Changing a nanobody against a glutathione S-transferase domain protein

Our target was a glutathione S-transferase domain protein from Actinomycetota.

The target sequence: MTIYHIASRTDWTDALTTGAYHVSTRGRTVEQEGFIHASTAPQVAGVANAYYADAEDLVLLVIDPERLTAPLRYDAVPGADEPFPHIYGPLNADAVTGTAELRRDADGRYVFEG

The starting nanobody, numbered sequentially rather than by an antibody scheme: QVQLVESGGGLVQAGGSLRLSCAASGRTSSIKTMGWFRQAPGKEREFVAAIVFVDDYTYYADSVKGRFTISRDNAKNTVYLQMNSLKPEDTAVYYCAAGTIVRIVTDPDEVDYWGQGTQVTVSS

Backbone model:
């Protein structure tokens, strides 16, 4: 099942110079968090609006979990109805199969139909 | 089992422009990046520009930023190098390069496939 990661465009393009992406959330690395936060398609808009509402220049990384070199776990998160995918290690760029734009609706809220 | 064929090289006066093309054929689904290197007489082959296929991100050597533009036609597995404001120091054989991993490759030893090269000569 495809999973997604909300990235700044700068963090993504920096990762293309090394082949690996190390950012877990805004301003925090996988080394600091222990894993990279990811989302299933239904979870993307909620995460974008809860944690990225004031951000600009975001890119949605489209990830094939079969290509990940790091372990993938679905972990329960307090306050969430469904577990979230967590990538326990750097995200290898070869696991990213595409990118998408996160669009805002007329009210300025992020929307995503995966 | 990828073949890269360059075209568009030639002689041009300083300040002029040229457009190079590189067509990929064979097992092109394995290609994740393409780019250009160049080699002047007596010098080592050096990185010029690259494009990453997953998102069309472009990356340039400092010496060509603002003057050269890499682009591609993804339907035809063809990349282009638009070279503007050419200088005599841009004179070199230009080589198309392809890689099979999603990463910018600036080290010639890490390139998976090379083209035959096309001569670009910039007269003063």
């Amino acid at each position: 099942m495809t999973i997604y990661h909300i990235a700044s465009r700068t963090d993504w393009t920096d990762a293309l110079t090394t082949g690996a992406y190390h950012v877990s959330t805004r301003g925090r690395t996988v080394e600091q968090e222990g894993f990279i936060h990811a989302s299933t398609a239904p979870q993307v808009a909620g995460v974008a609006n809860a944690y990225y509402a004031d951000a600009e220049d975001l890119v949605l990384l489209v990830i094939d979990p079969e290509r990940l070199t790091a372990p993938l776990r679905y972990d329960a998160v307090p306050g969430a109805d469904e577990p979230f995918p967590h990538i326990y290690g750097p995200l290898n760029a070869d696991a990213v199969t595409g990118t998408a734009e996160l669009r805002r609706d007329a009210d300025g809220r992020y929307v995503f139909e995966g | 089992q990828v073949q890269l064929v360059e075209s568009g090289g030639g002689l041009v006066q300083a300040g002029g422009s040229l457009r190079l093309s590189c067509a990929a054929s064979g097992r092109t689904s394995s290609i994740k990046t393409m780019g250009w290197f160049r080699q002047a007489p007596g010098k080592e082959r050096e990185f010029v520009a690259a494009i990453v296929f997953v998102d069309d991100y472009t990356y340039y050597a400092d010496s060509v930023k603002g003057r050269f533009t890499i682009s591609r036609d993804n339907a035809k597995n063809t990349v282009y190098l638009q070279m503007n404001s050419l200088k005599p120091e841009d004179t070199a054989v230009y080589y198309c390069a392809a890689g099979t991993i999603v990463r910018i490759v600036t080290d010639p030893d890490e390139v998976d496939y090379w083209g035959q090269g096309t001569q670009v000569t910039v007269s003063s």

All the structures and binding outcomes here were computed, and none came from an experiment.

We begin with Y57G, in the binder's CDR2 loop, where Tyr57 rested against the target's Thr13 and Leu16. With this change, predicted binding held steady, and the starting design stayed in place. Glycine made no lasting contact, but the binder's Tyr59 now met target Thr13 and its Arg103 met target Thr17, which may have made up for the missing ring.

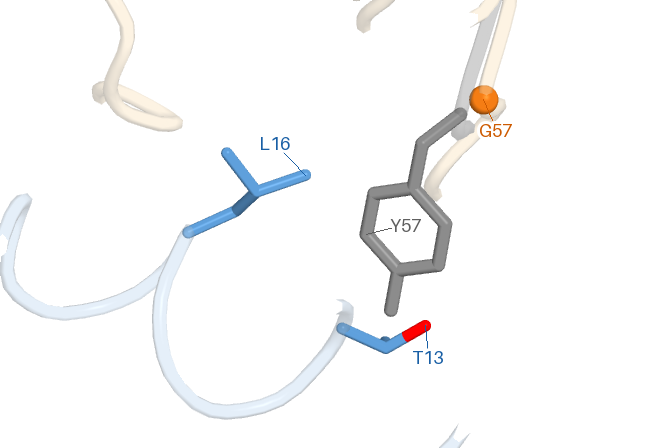
Y57G beside target Thr13 and Leu16, with the old side chain in gray, the new residue in orange and target residues in blue. The close-ups each come from a single predicted structure, whose polar contacts are dashed; only those that persist from model to model count as bonds in the text.

D109S changed an aspartate in CDR3 that had no regular contact with the target. In short, the prediction moved in neither direction, and the change was left out. Serine made no contact either, although the binder's Arg103 picked up target Thr17. The charge at 109 probably lay too far away to matter.

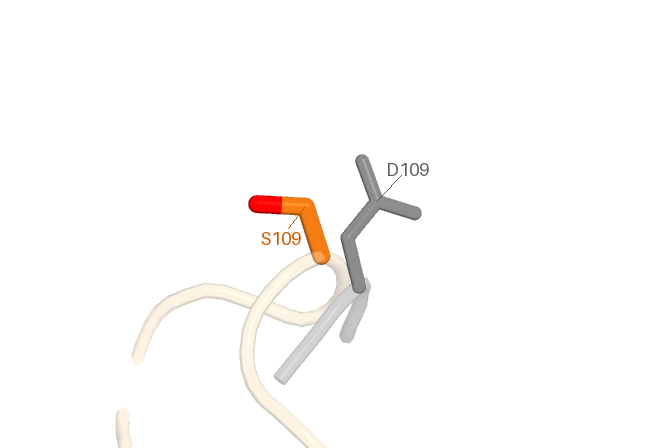
D109S, with no target residue near enough to draw.

V52M, V102M and I104W came together. The binder's Val52 and Ile104 both leaned on target Leu16, with Ile104 also hydrogen bonding to it, backbone to backbone. Its Val102 sat against target Ala93 and Asp94, making a backbone hydrogen bond to the latter. This variant seemed, in the model, to bind far less strongly than the best design so far. No reliable binding arrangement emerged. Three larger side chains may have crowded a close fit, but we cannot single one out.

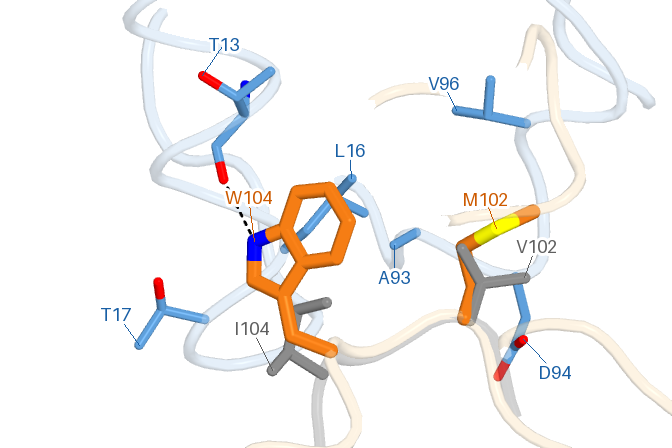
V102M and I104W among target Thr13, Leu16, Thr17, Ala93, Asp94 and Val96.

T106K put a positive charge in place of a CDR3 threonine that did not engage the target. The variant was expected to leave the binder about as able to bind, and it was not kept. Lysine found no partner either, which would explain the indifference.

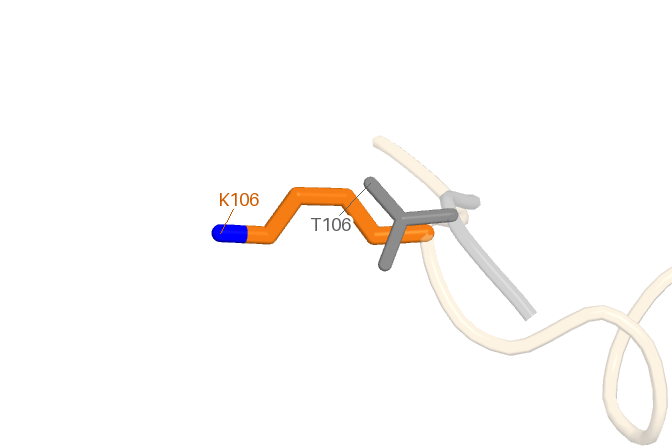
T106K, with no target residue within drawing range.

T33A shortened a CDR1 residue that likewise had no stable target contact. When it was tried, modelled binding dropped. Alanine stayed clear of the target, but the binder's Val52 lost touch with target Leu16, while its Arg103 gained target Thr17. Perhaps Thr33 helped position the neighboring loop in this design.

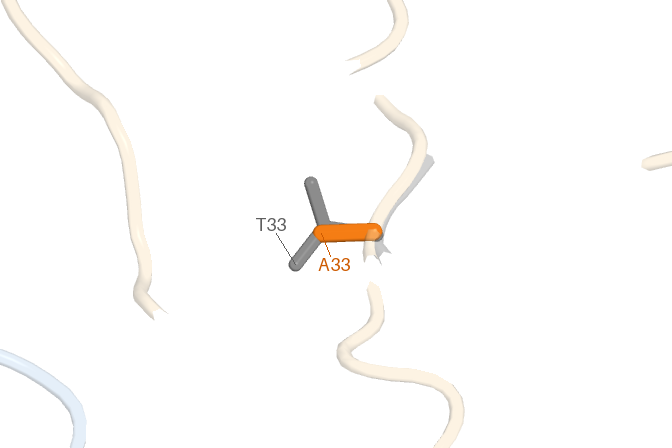
T33A, with no target residue close enough to appear.

R103T replaced the CDR3 arginine that lay along the target's Thr18 and Gly19. Here the predicted direction for binding was downward. Threonine only grazed the target from Leu16 through Gly19, so its short, branched side chain probably could not cover the surface that arginine had reached.

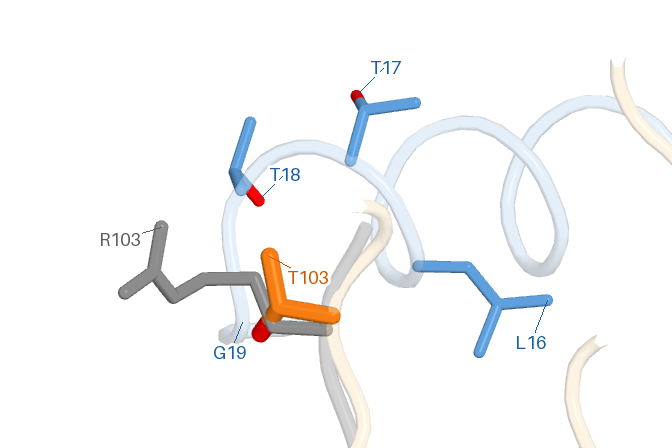
R103T next to target Leu16, Thr17, Thr18 and Gly19.

Y57R brings us back to the binder's tyrosine against target Thr13 and Leu16. By the prediction, this variant appeared to bind much less strongly than the best design so far, still the starting one. It could not be placed on the target with confidence. One possible reason is that the new positive charge sat near both the greasy Leu16 and the target's own Arg9.

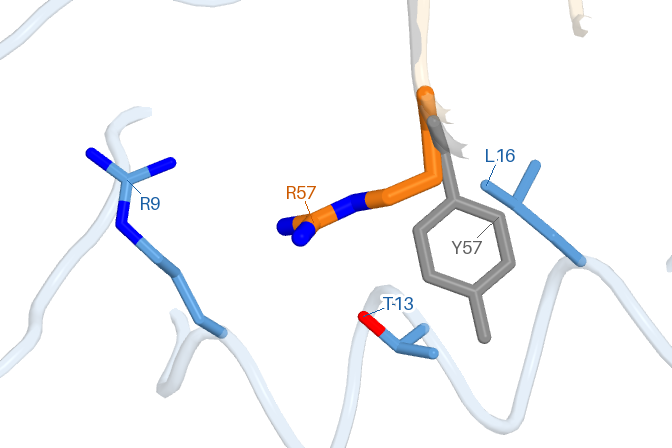
Y57R with target Arg9, Thr13 and Leu16.

Next came D55E, I101L and V102P. The binder's Asp55, in CDR2, hydrogen bonded to target Trp12 and lay against Thr99. Its Ile101 just brushed target Asp94, and its Val102 held Ala93 and Asp94. Together the changes were predicted to leave the binder far less able to bind, and no dependable complex came out. Proline lacks a backbone amide hydrogen and constrains a loop, while glutamate carries its charge farther out. Either could have hurt, but the effects were not separated.

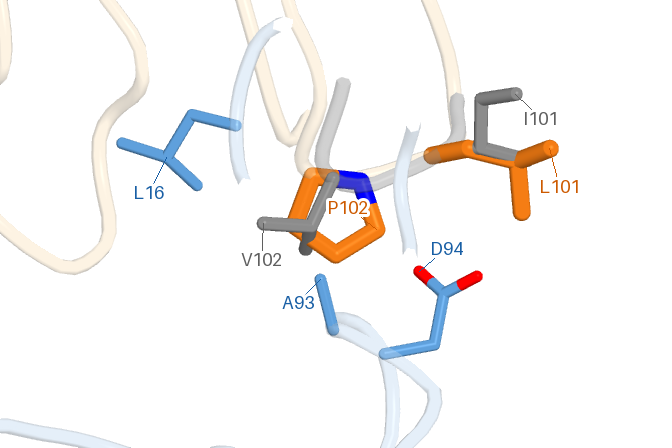
V102P and I101L, laid onto the earlier design's pose, near target Leu16, Ala93 and Asp94.

V102F changed only the binder's valine against target Ala93 and Asp94. With phenylalanine there, computed binding fell steeply. The model settled on no clear arrangement, so we can only infer that the ring was too bulky for a spot that accommodated valine.

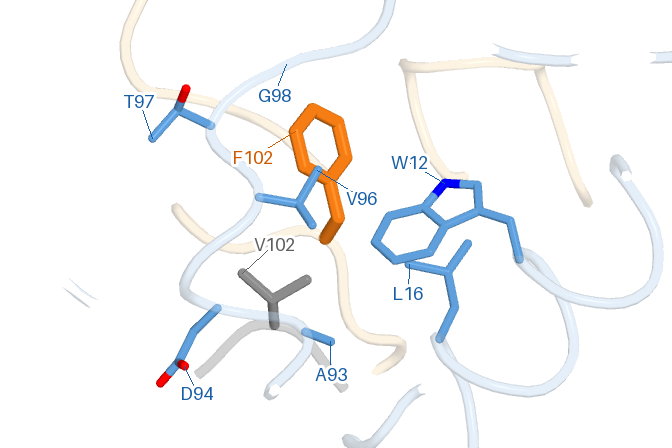
V102F among target Trp12, Leu16, Ala93, Asp94, Val96, Thr97 and Gly98.

D55T altered only the binder's aspartate that met target Trp12 and Thr99. The prediction for binding pointed sharply downward, and there were no trustworthy contacts to inspect. A carboxylate is a good acceptor for tryptophan's ring NH, and the neutral, branched threonine probably could not reproduce that bond.

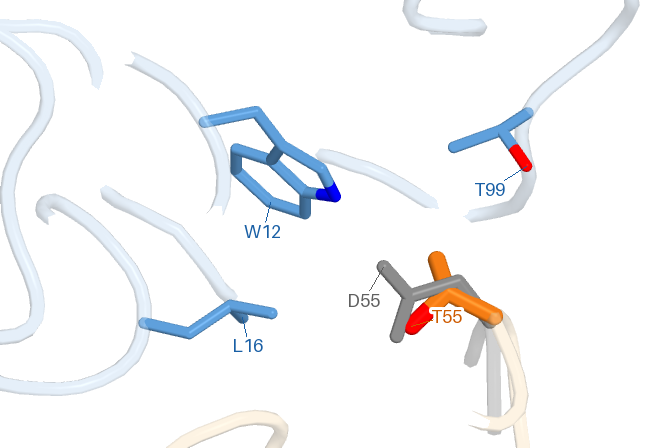
D55T beside target Trp12, Leu16 and Thr99.

D55Y exchanged that same partner of target Trp12 and Thr99 for an aromatic residue. This variant seemed, computationally, to bind far more weakly than the best design so far. Again its placement was uncertain. Tyrosine can hydrogen bond, but its hydroxyl sits beyond a large ring, probably out of position for aspartate's job.

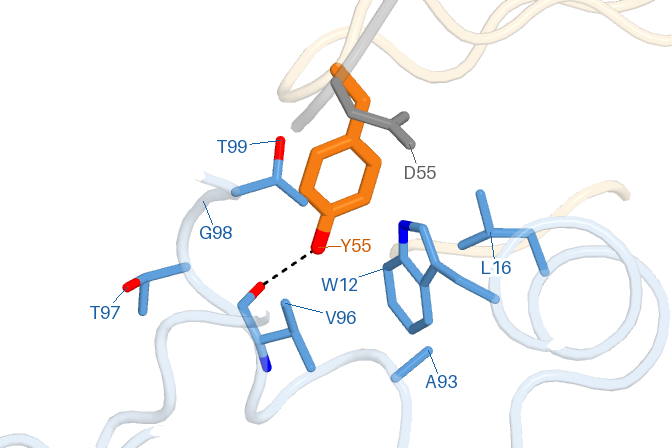
D55Y among target Trp12, Leu16, Ala93 and Val96 through Thr99.

V54I, D55S and I104V were then combined. The binder's Val54 rested on Thr97 and Gly98 in a target strand, its Asp55 bonded to target Trp12, and its Ile104 held target Leu16. The binder was expected to be much less able to bind, and no convincing complex formed. Losing aspartate is a plausible cause, given the single changes there, although the two resized hydrophobic residues may have contributed.

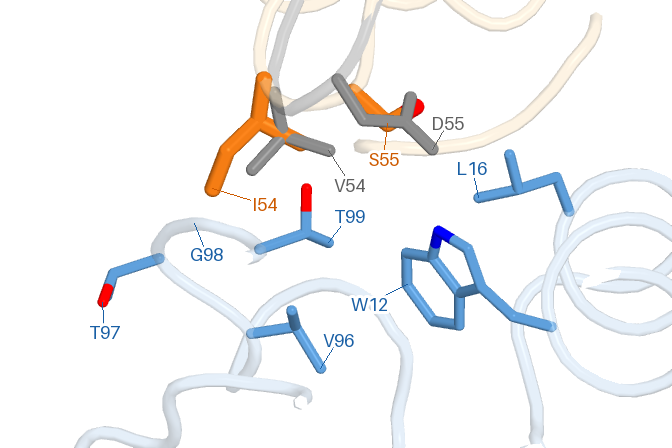
V54I and D55S, laid onto the earlier design's pose, with target Trp12, Leu16 and Val96 through Thr99.

I101A, T106K and D109S all fell in CDR3. Of the old residues, only Ile101 reached the target, skimming Asp94. With these changes, predicted binding rose, and the variant became the best design so far. Ala101 still skimmed Asp94, the other two remained out of contact, and the binder's Arg103 let go of target Thr18. Those contacts do not explain the gain. T106K and D109S had each been neutral, but I101A was never tried alone, so the credit stays with the trio.

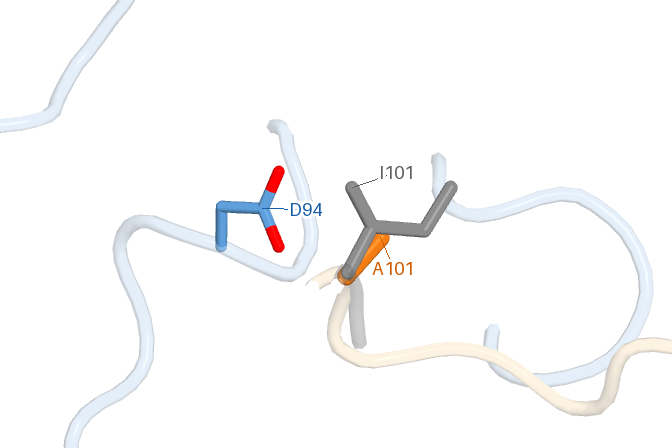
I101A next to target Asp94.

On that new background, Y57D put an acid in place of the binder's ring against target Thr13 and Leu16. The direction of modelled binding was downward. Aspartate made only glancing contact with target Arg9, Trp12, Thr13 and Leu16. Since arginine had also fared poorly, this partly hydrophobic patch may disfavor either charge at position 57.

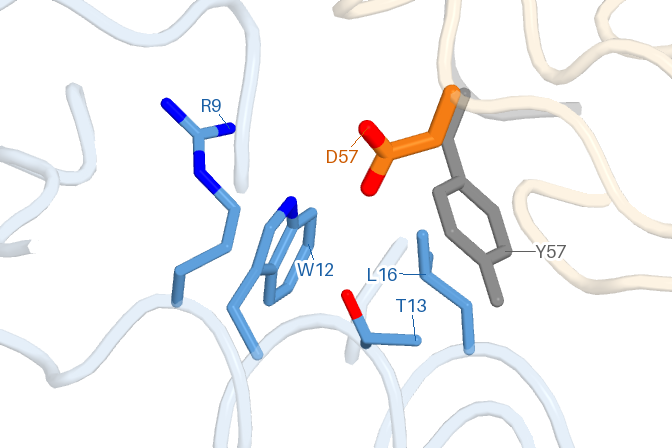
Y57D with target Arg9, Trp12, Thr13 and Leu16.

Y57G then returned, taking the ring off target Thr13 and Leu16 with the three CDR3 changes in place. It seemed from the prediction to bind more strongly than the best design so far, and it was carried forward. Glycine itself had no steady partner. The binder's Tyr59 settled on target Thr13, its Ile104 firmed up against target Leu16, and its Arg103 traded target Gly19 for a hydrogen bond to the backbone of Thr17. Removing the ring may have let these residues seat better on the helix, though the benefit appeared only on this background.

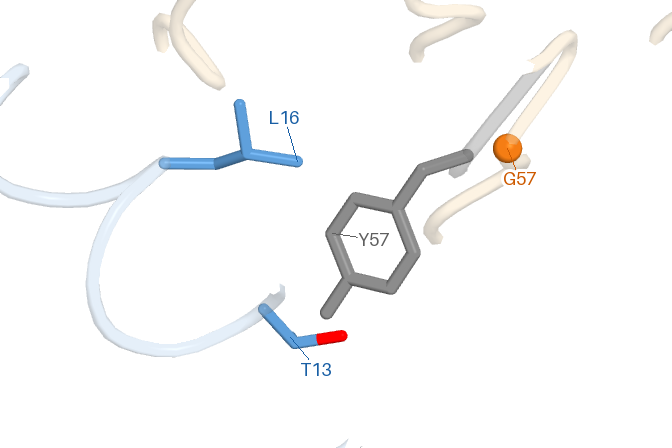
Y57G beside target Thr13 and Leu16.

F53S, V105I and D107N changed three binder loop residues, none in regular contact with the target. The variant was predicted to leave the binder about as able to bind, and it was set aside. The new residues stayed out of contact too. The binder's Tyr59 gained target Leu16 and its Arg103 gained Thr18 and Gly19, while its Val54 lost target Val96 and Gly98. Those shifts may have cancelled out.

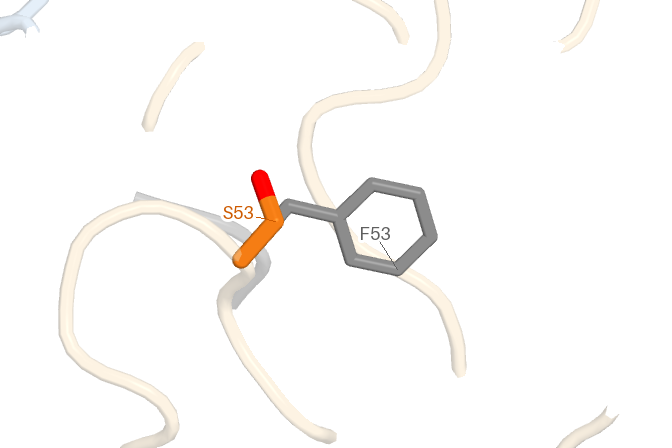
F53S, with no target residue near enough to show.

T33A was repeated on the design carrying Gly57, where the binder's Thr33 still had no target partner. This time computed binding held level, and threonine was retained. Alanine made no contact, and the binder's Arg103 added target Thr18 and Gly19. Its Val52 kept hold of target Leu16, which may be why the earlier penalty did not recur.

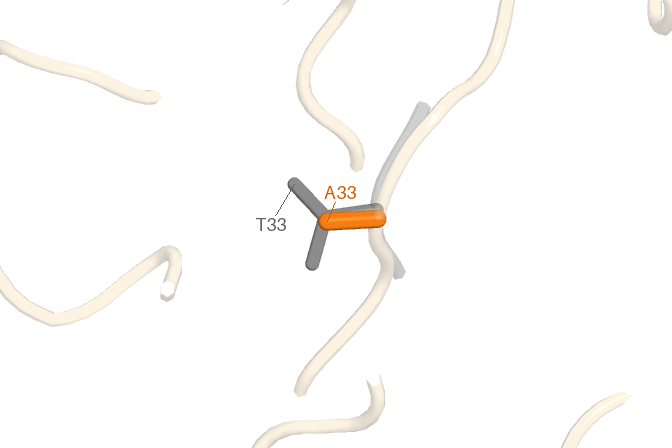
T33A, with no target residue in drawing range.

V54A, R103M and I104V changed the binder's valine lying along target Val96 to Gly98, its arginine bonded to target Thr17, and its isoleucine on target Leu16. In sum, predicted binding went steeply down, with no reliable placement. Trimming two hydrophobic side chains and removing arginine's hydrogen bond donors may have loosened several holds at once.

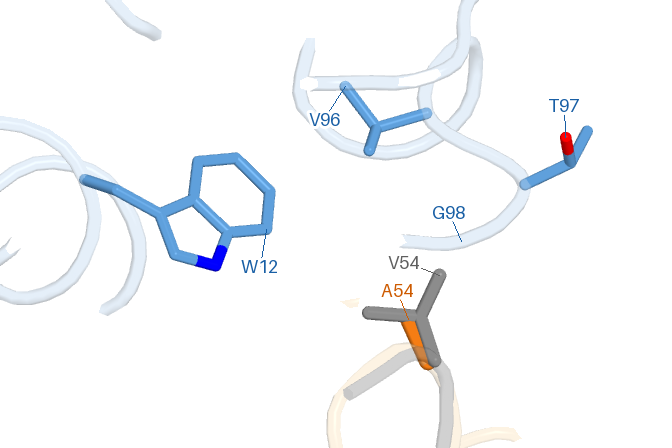
V54A with target Trp12, Val96, Thr97 and Gly98.

D55Y, Y59F and R103M replaced the binder's partners for target Trp12 and Thr99, for Thr13, and for Thr17, respectively. This variant appeared in the model to bind far less strongly than the best design so far, and its position on the target was unresolved. D55Y alone had been very damaging in the starting design and might have sufficed here, so we learn little about the other two changes.

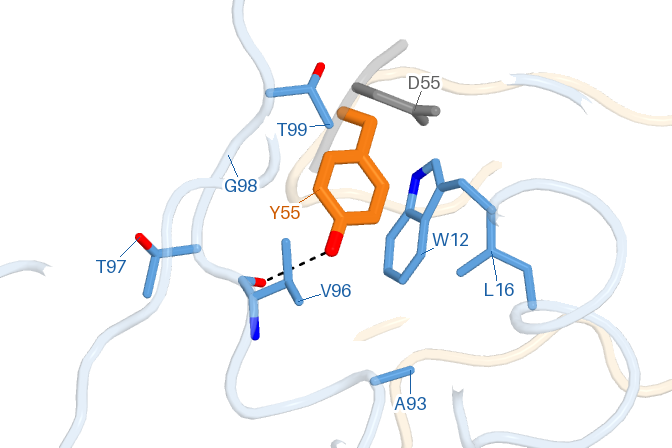
D55Y surrounded by target Trp12, Leu16, Ala93 and Val96 through Thr99.

The best design overall therefore carried Y57G, I101A, T106K and D109S. It was predicted to bind far better than the starting nanobody, with a confidently modelled interface.

Its sequence: QVQLVESGGGLVQAGGSLRLSCAASGRTSSIKTMGWFRQAPGKEREFVAAIVFVDDGTYYADSVKGRFTISRDNAKNTVYLQMNSLKPEDTAVYYCAAGTAVRIVKDPSEVDYWGQGTQVTVSS

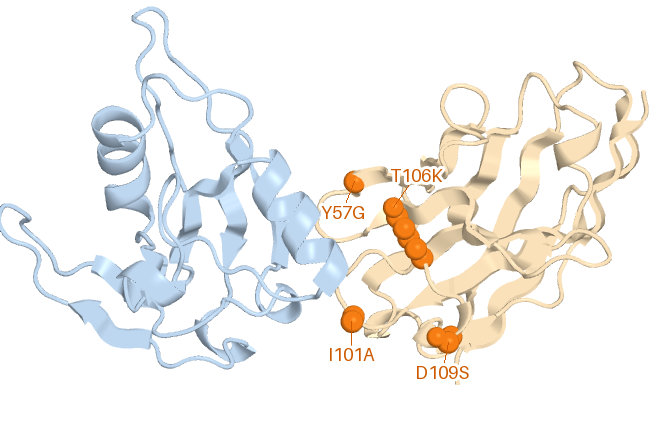
The whole final complex, with the target in pale blue, the binder in pale orange and the side chains that differ from the start as orange spheres.

So what did this target want from a binder? In CDR2, the predictions favored aspartate at 55, hydrogen bonding to target Trp12, and every variant that replaced it fared much worse. They favored compact hydrophobic residues around it, with Val52 and Ile104 on target Leu16, Val54 along the target's Val96 to Gly98, and Val102 against target Trp12, Ala93 and Asp94. Of those four, only Val102 was changed alone. Backbone hydrogen bonds from binder positions 102 and 104 helped anchor CDR3, and between them the long Arg103 reached the backbone of target Thr17.

At binder position 57, the predictions favored glycine once the three CDR3 changes were present, with Tyr59 covering target Thr13. They argued against a charge at 57, a bulky ring at 102, a short side chain at 103 and giving up the aspartate at 55.